User: The target is an XkdN-like protein, and the binder is a nanobody.

Target sequence: MSKFSMEFFMENDKGKQSPEIEVEGVARFSFPEGHELAGQPIPWILKPITTKQMEDIQKRNTVITRNKGITNSITDQRRATREMILETIVYPDFKDPKWLESTKFVDPVDLLMDVLSLPGDFTRITSEVMDINGLGDNKDDLIKEAKN

Starting nanobody: QVQLQESGGGLVQAGGSLRLSCAASGHTFSIRAMGWFRQAPGKEREFVGAILTRVGLTSYADSVKDRFTISRDNAKNTVYLEMNNLKPEDTAVYYCAAQTSRRLGYGDEGKYDYWGQGTQVTVSS

In silico complex, binder last:
Amino acid sequence: MSKFSMEFFMENDKGKQSPEIEVEGVARFSFPEGHELAGQPIPWILKPITTKQMEDIQKRNTVITRNKGITNSITDQRRATREMILETIVYPDFKDPKWLESTKFVDPVDLLMDVLSLPGDFTRITSEVMDINGLGDNKDDLIKEAKN
Amino acid sequence: QVQLQESGGGLVQAGGSLRLSCAASGHTFSIRAMGWFRQAPGKEREFVGAILTRVGLTSYADSVKDRFTISRDNAKNTVYLEMNNLKPEDTAVYYCAAQTSRRLGYGDEGKYDYWGQGTQVTVSS
């Protein structure tokens, strides 16, 4: 009887802080000369997104149309996947206004894709993103969707 | 292996300040985050704050956020907890802890691989 108490769910809630991971960044952004880690890529910090964040990403990338009384739903999966990658990266902050201004990008997704313009970097970072979000079984398909 | 040694604890009047130090030794290159925890008598140990040692990003418990500051020495092997506007409820044994896994867990005690022995902080009214 006590093994099935609702108190287990209320007293042992480990979901209040989502775990973050540190991953190797891209060589384009490395610690400067004089830093203790000079020449090493500045690490990135990833955080899993929630189901609600994923649903919001899908919703804002879905267009609903009516044609001859028929309702159709079309999702831009490429953009949705890129936004998922963007939302997973908490450091560096691709939405930082000063960074966007310095690069002349308006859309943070464009900045992200520019930073990941080398195919090896894109594949590696996307793989880490899929893993932390529990999407590892679909990595190859999702990487293709984001790249395409 | 990593060894952690806290110092700087003591008795202080309410409203006062105290600076704790945590010196790391051993395989310190493997450390990815250092955290501070505290345990008052009869209570569970609670998260105070953490620093990601490589990039210097900090995170704090809400109860201390505007009063406590974590910093890291340029020598990279010592972190500090600067405690200001101390209150009697801050009285506790303060522990330093280190994470070596890339899977960071800031306030999750189970993510910390190494622990110091603690230093007592007592805030008198």

Where do they meet?

Model: The site spans target strand residues I21 to V23 and I45, loop residues including E20, L37, P43 and Y91, and E128 in a helix, mixing acidic and hydrophobic side chains. Numbering is sequential along each chain, not by an antibody scheme. All structures and outcomes here are computed rather than measured.

User: What does R102K do in the nanobody's CDR3?

Model: Predicted affinity is about level, so the starting nanobody remains the working design. Lysine keeps the backbone hydrogen bond to target E22 and touches target I21, but loses the salt bridge to target E128, which therefore seems dispensable.

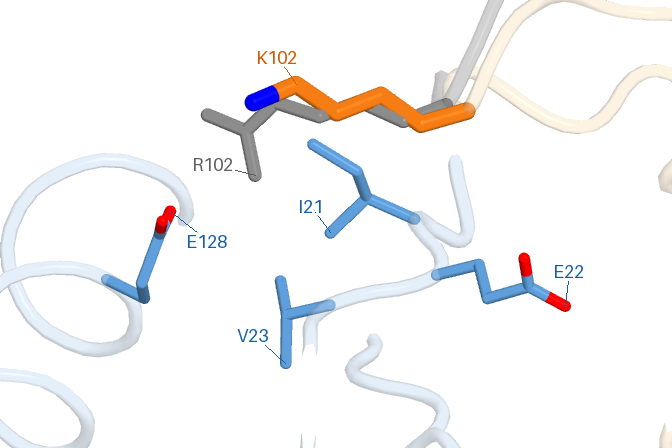
R102K, with the old side chain gray, the new one orange, and target I21, E22, V23 and E128 blue. In every panel, a dashed line is a polar contact in that particular model; some don't hold up in repeat predictions, and the text doesn't count them.

User: What about L57N/L104D, in CDR2 and CDR3?

Model: Predicted affinity falls sharply. Binder L57 normally rests on target Y91, and L104 on target E20 and I45. The mutant cannot be placed reliably. Lost hydrophobic contact and repulsion from target E20 are plausible causes, but the substitutions' effects cannot be separated.

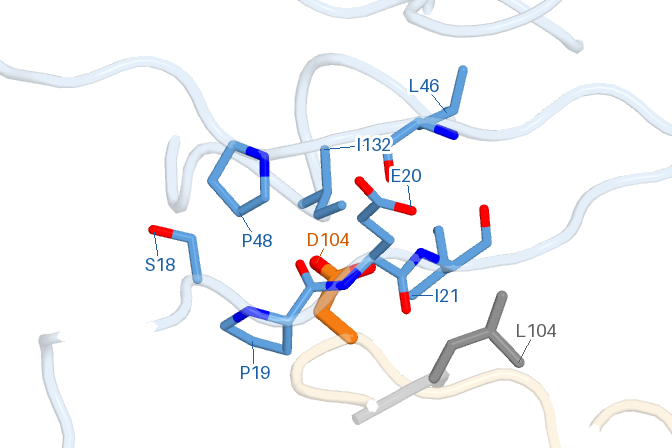
L104D overlaid on the earlier pose, near target P19, E20 and I21.

User: And R103I, in CDR3?

Model: Predicted affinity rises, and this mutant becomes the working design. Arginine touches target I21, whereas isoleucine meets both P19 and I21, and binder L104 gains contact with target E22. A branched hydrocarbon probably suits that nonpolar pair better than a long, charged side chain.

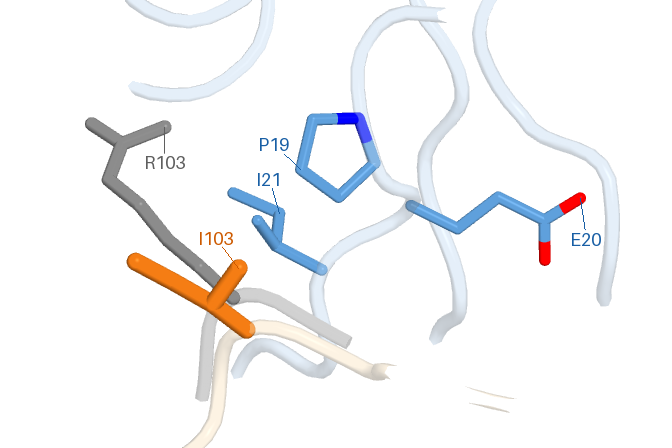
R103I beside target P19, E20 and I21.

User: How does R102K/Y106R fare, both in CDR3?

Model: Predicted affinity hardly moves, so neither substitution is kept. R106 replaces tyrosine's hydrogen bond to target E20 with a salt bridge, while K102 gives up the bridge to target E128. Binder I103 and L104 also lose some packing, so gains and losses may cancel.

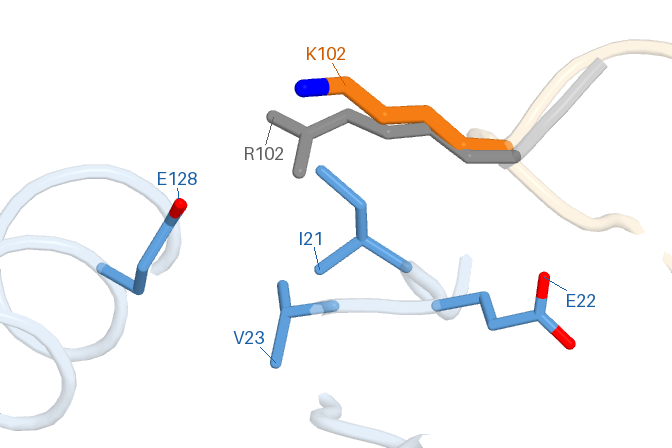
R102K with target I21, E22, V23 and E128.

User: What happens with R54Y/R102K?

Model: Predicted affinity falls. In CDR2, Y54 lies along target H35, E36 and L37, but arginine's salt bridge to target E22 is gone, as is R102's to target E128. Since R102K alone is neutral in the starting nanobody, losing the charge at 54 is the likelier cause.

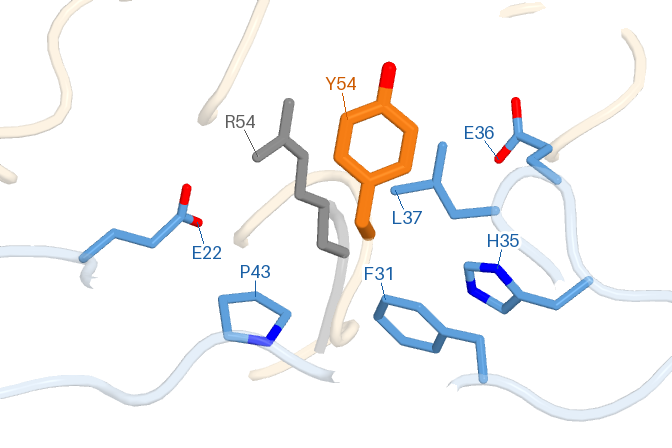
R54Y among target E22, H35, E36 and L37.

User: What does L104N do?

Model: It brings a large fall in predicted affinity. Leucine makes a backbone hydrogen bond to target E20 and nestles against target E20, I21, E22 and I45. No dependable pose emerges with asparagine, which is probably too polar to replace that packing.

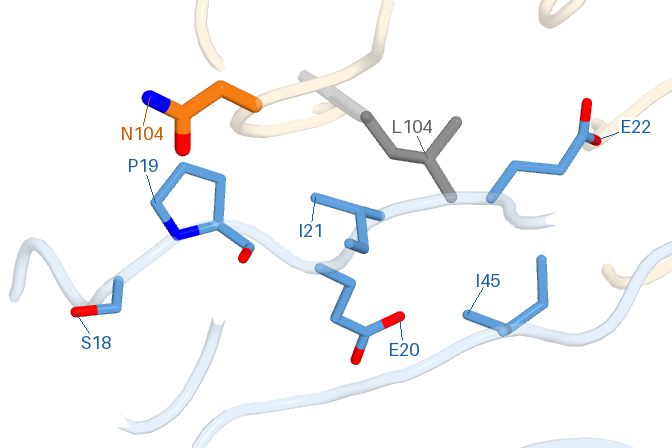
L104N superimposed on the earlier pose, with target E20, I21, E22 and I45.

User: And L104M?

Model: Predicted affinity falls steeply. Methionine retains the backbone hydrogen bond, but its packing shrinks to target E22, and binder I103 leaves target P19. Hydrophobicity alone seems insufficient here, suggesting that leucine's branched shape matters.

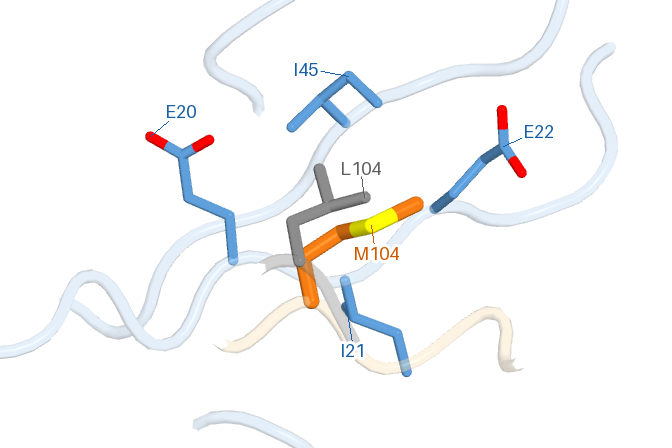
L104M beside target E20, I21, E22 and I45.

User: How about R102N/L104Y?

Model: The fall in predicted affinity is large. Asparagine lacks the charge that pairs with target E128, and tyrosine may be too bulky for leucine's place by target I45. With two substitutions and no trustworthy pose, the cause stays uncertain.

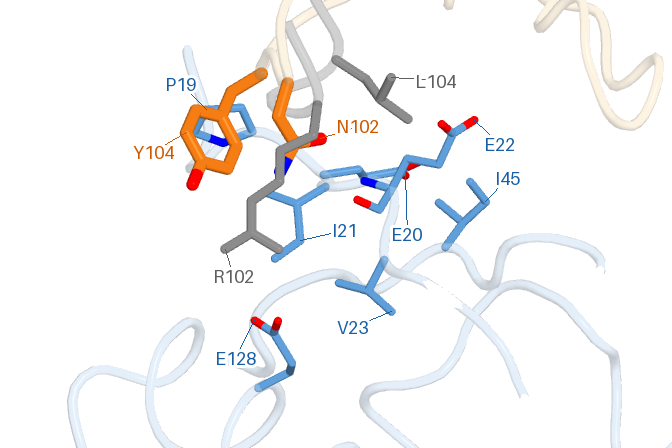
R102N/L104Y laid onto the earlier pose, near target E20, E22, I45 and E128.

User: What does R32Q do in CDR1?

Model: Predicted affinity falls a long way. Binder R32 forms a salt bridge with target E22, which neutral glutamine cannot reproduce. The mutant's placement is unresolved, but the missing charge is a reasonable explanation.

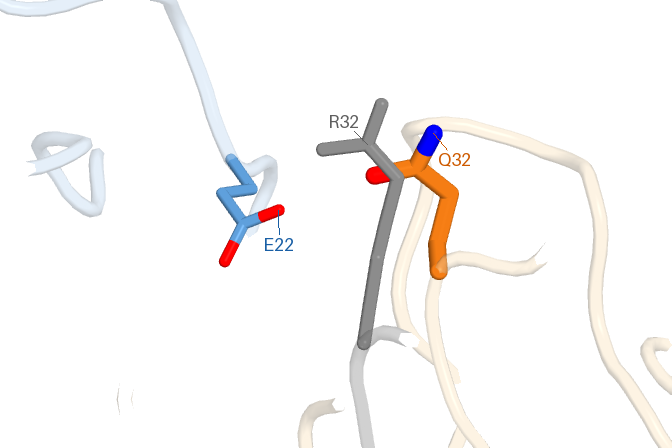
R32Q with target E22.

User: And V55Y, in CDR2?

Model: Predicted affinity drops heavily. Valine sits against target P43 and Y91. The mutant has no convincing bound arrangement, perhaps because an aromatic ring cannot fit where the small valine does.

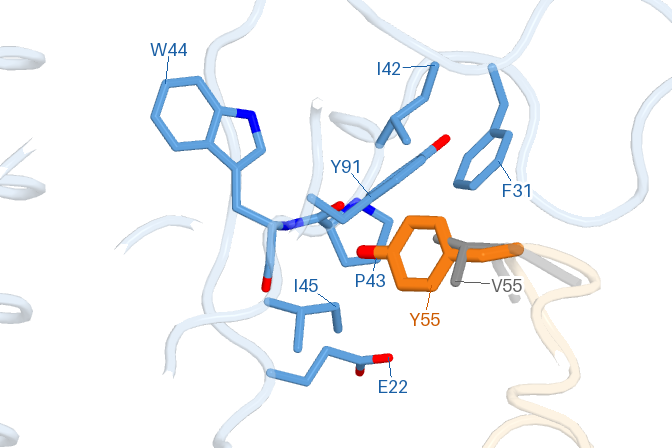
V55Y overlaid on the earlier pose, among target P43, I45 and Y91.

User: What about L52D, in the same loop?

Model: Predicted affinity falls far below the working design's. Leucine contacts target I45, and aspartate would put a negative charge by that hydrophobic residue and near target E22. That mismatch is an inference, since the mutant cannot be positioned with confidence.

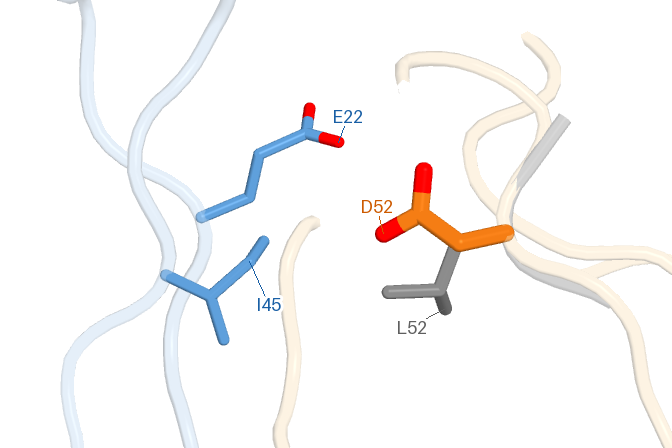
L52D superimposed on the earlier pose, beside target E22 and I45.

User: How does I103Y compare?

Model: Predicted affinity is essentially unchanged, and isoleucine stays. Tyrosine keeps contact with target I21 but not P19, while binder R102 picks up target I21. The position appears to accept either an aliphatic or an aromatic side chain.

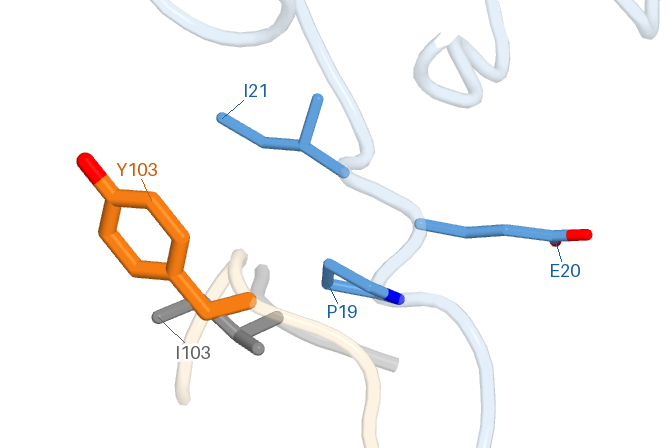
I103Y with target P19, E20 and I21.

User: What comes of R32Y/R102K?

Model: Predicted affinity falls. Y32 still touches target E22 without forming a salt bridge, K102 loses the bridge to target E128, and binder I103 slips off target P19. Alongside R32Q, this points toward a need for charge at 32, although R32Y is not isolated.

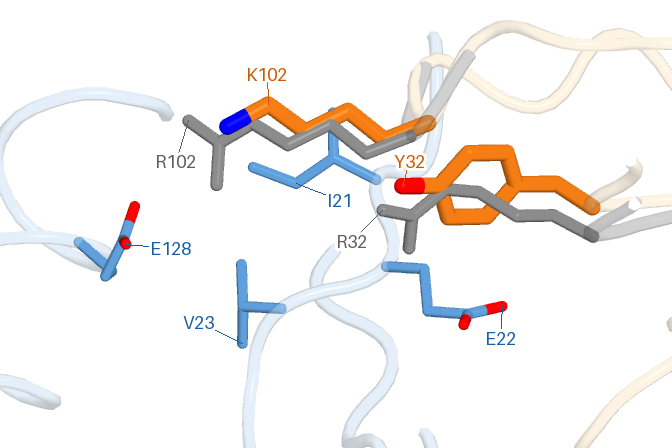
R32Y/R102K near target I21, E22, V23 and E128.

User: And L52Y/Y106R?

Model: Predicted affinity rises, and both substitutions join R103I in the working design. Y52 preserves the contact with target I45 and adds a hydrogen bond to target E20, where R106 now forms a salt bridge. Binder V55 gains target I45, though L104 loses packing against target E20, I21 and E22. Engaging one carboxylate from two loops may explain the gain, but this mutant cannot apportion the credit.

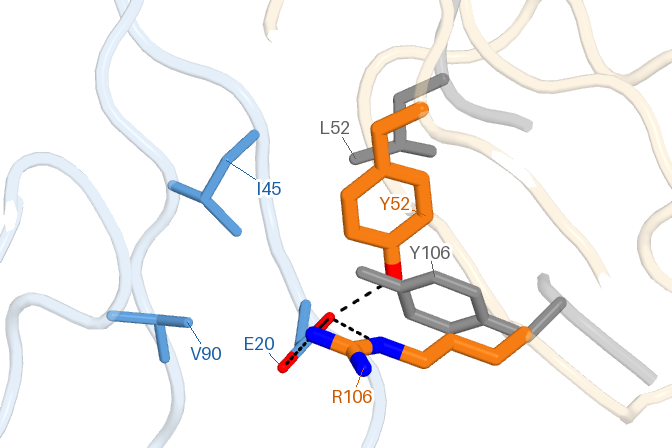
L52Y/Y106R with target E20, I45 and V90.

User: What does the reversal R106Y do?

Model: Predicted affinity falls, so arginine stays. Tyrosine only grazes target E20, and binder R54 and V55 lose contact with target P43 and I45, respectively. Arginine thus helps when Y52 is present. Its lack of net benefit in R102K/Y106R suggests that its value depends on the surrounding residues.

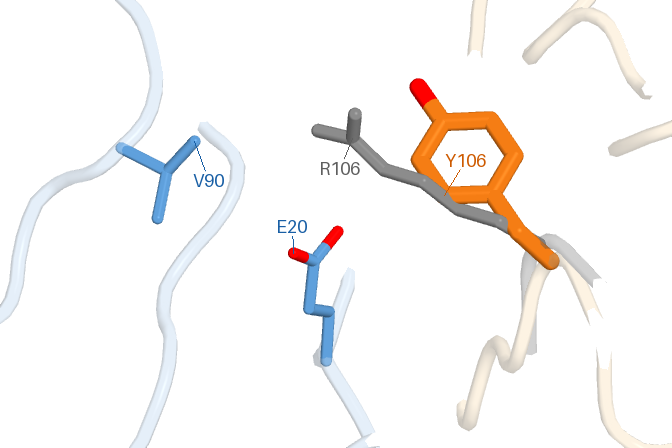
R106Y beside target E20 and V90.

User: Which design is best overall?

Model: It is L52Y/R103I/Y106R, with predicted affinity far above the starting nanobody's and a modelled interface of moderate confidence.

Final nanobody: QVQLQESGGGLVQAGGSLRLSCAASGHTFSIRAMGWFRQAPGKEREFVGAIYTRVGLTSYADSVKDRFTISRDNAKNTVYLEMNNLKPEDTAVYYCAAQTSRILGRGDEGKYDYWGQGTQVTVSS

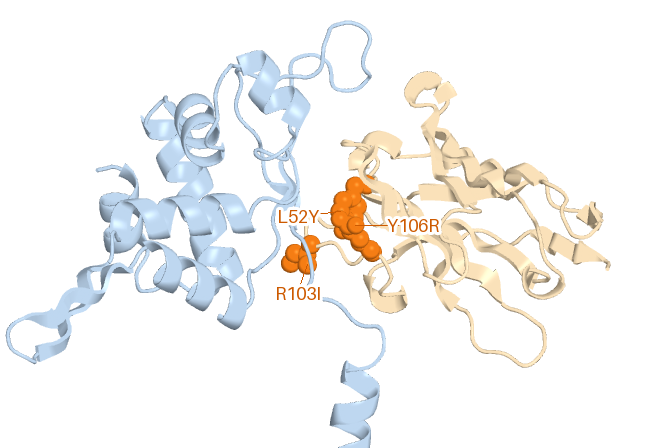
The final complex, with the target pale blue, the binder pale orange and the L52Y/R103I/Y106R side chains as orange spheres.

User: What does this target want from a binder?

Model: The predictions favor partners for its glutamates: binder R32 and R54 for target E22, and binder Y52 with R106 for target E20. Binder positions 102 and 104 hold those same residues through backbone hydrogen bonds, and either arginine or lysine serves at 102.

They also favor well-fitted nonpolar side chains: a small valine at binder position 55 against target P43, I45 and Y91, isoleucine or tyrosine at 103, and leucine at 104, although the final contacts do not explain that last preference. Binder L57 covers target Y91 but is never varied alone.

They disfavor removing the binder's positive charge at 32 and probably 54, placing an acid at 52, adding a bulky ring at 55, or replacing L104, even with methionine.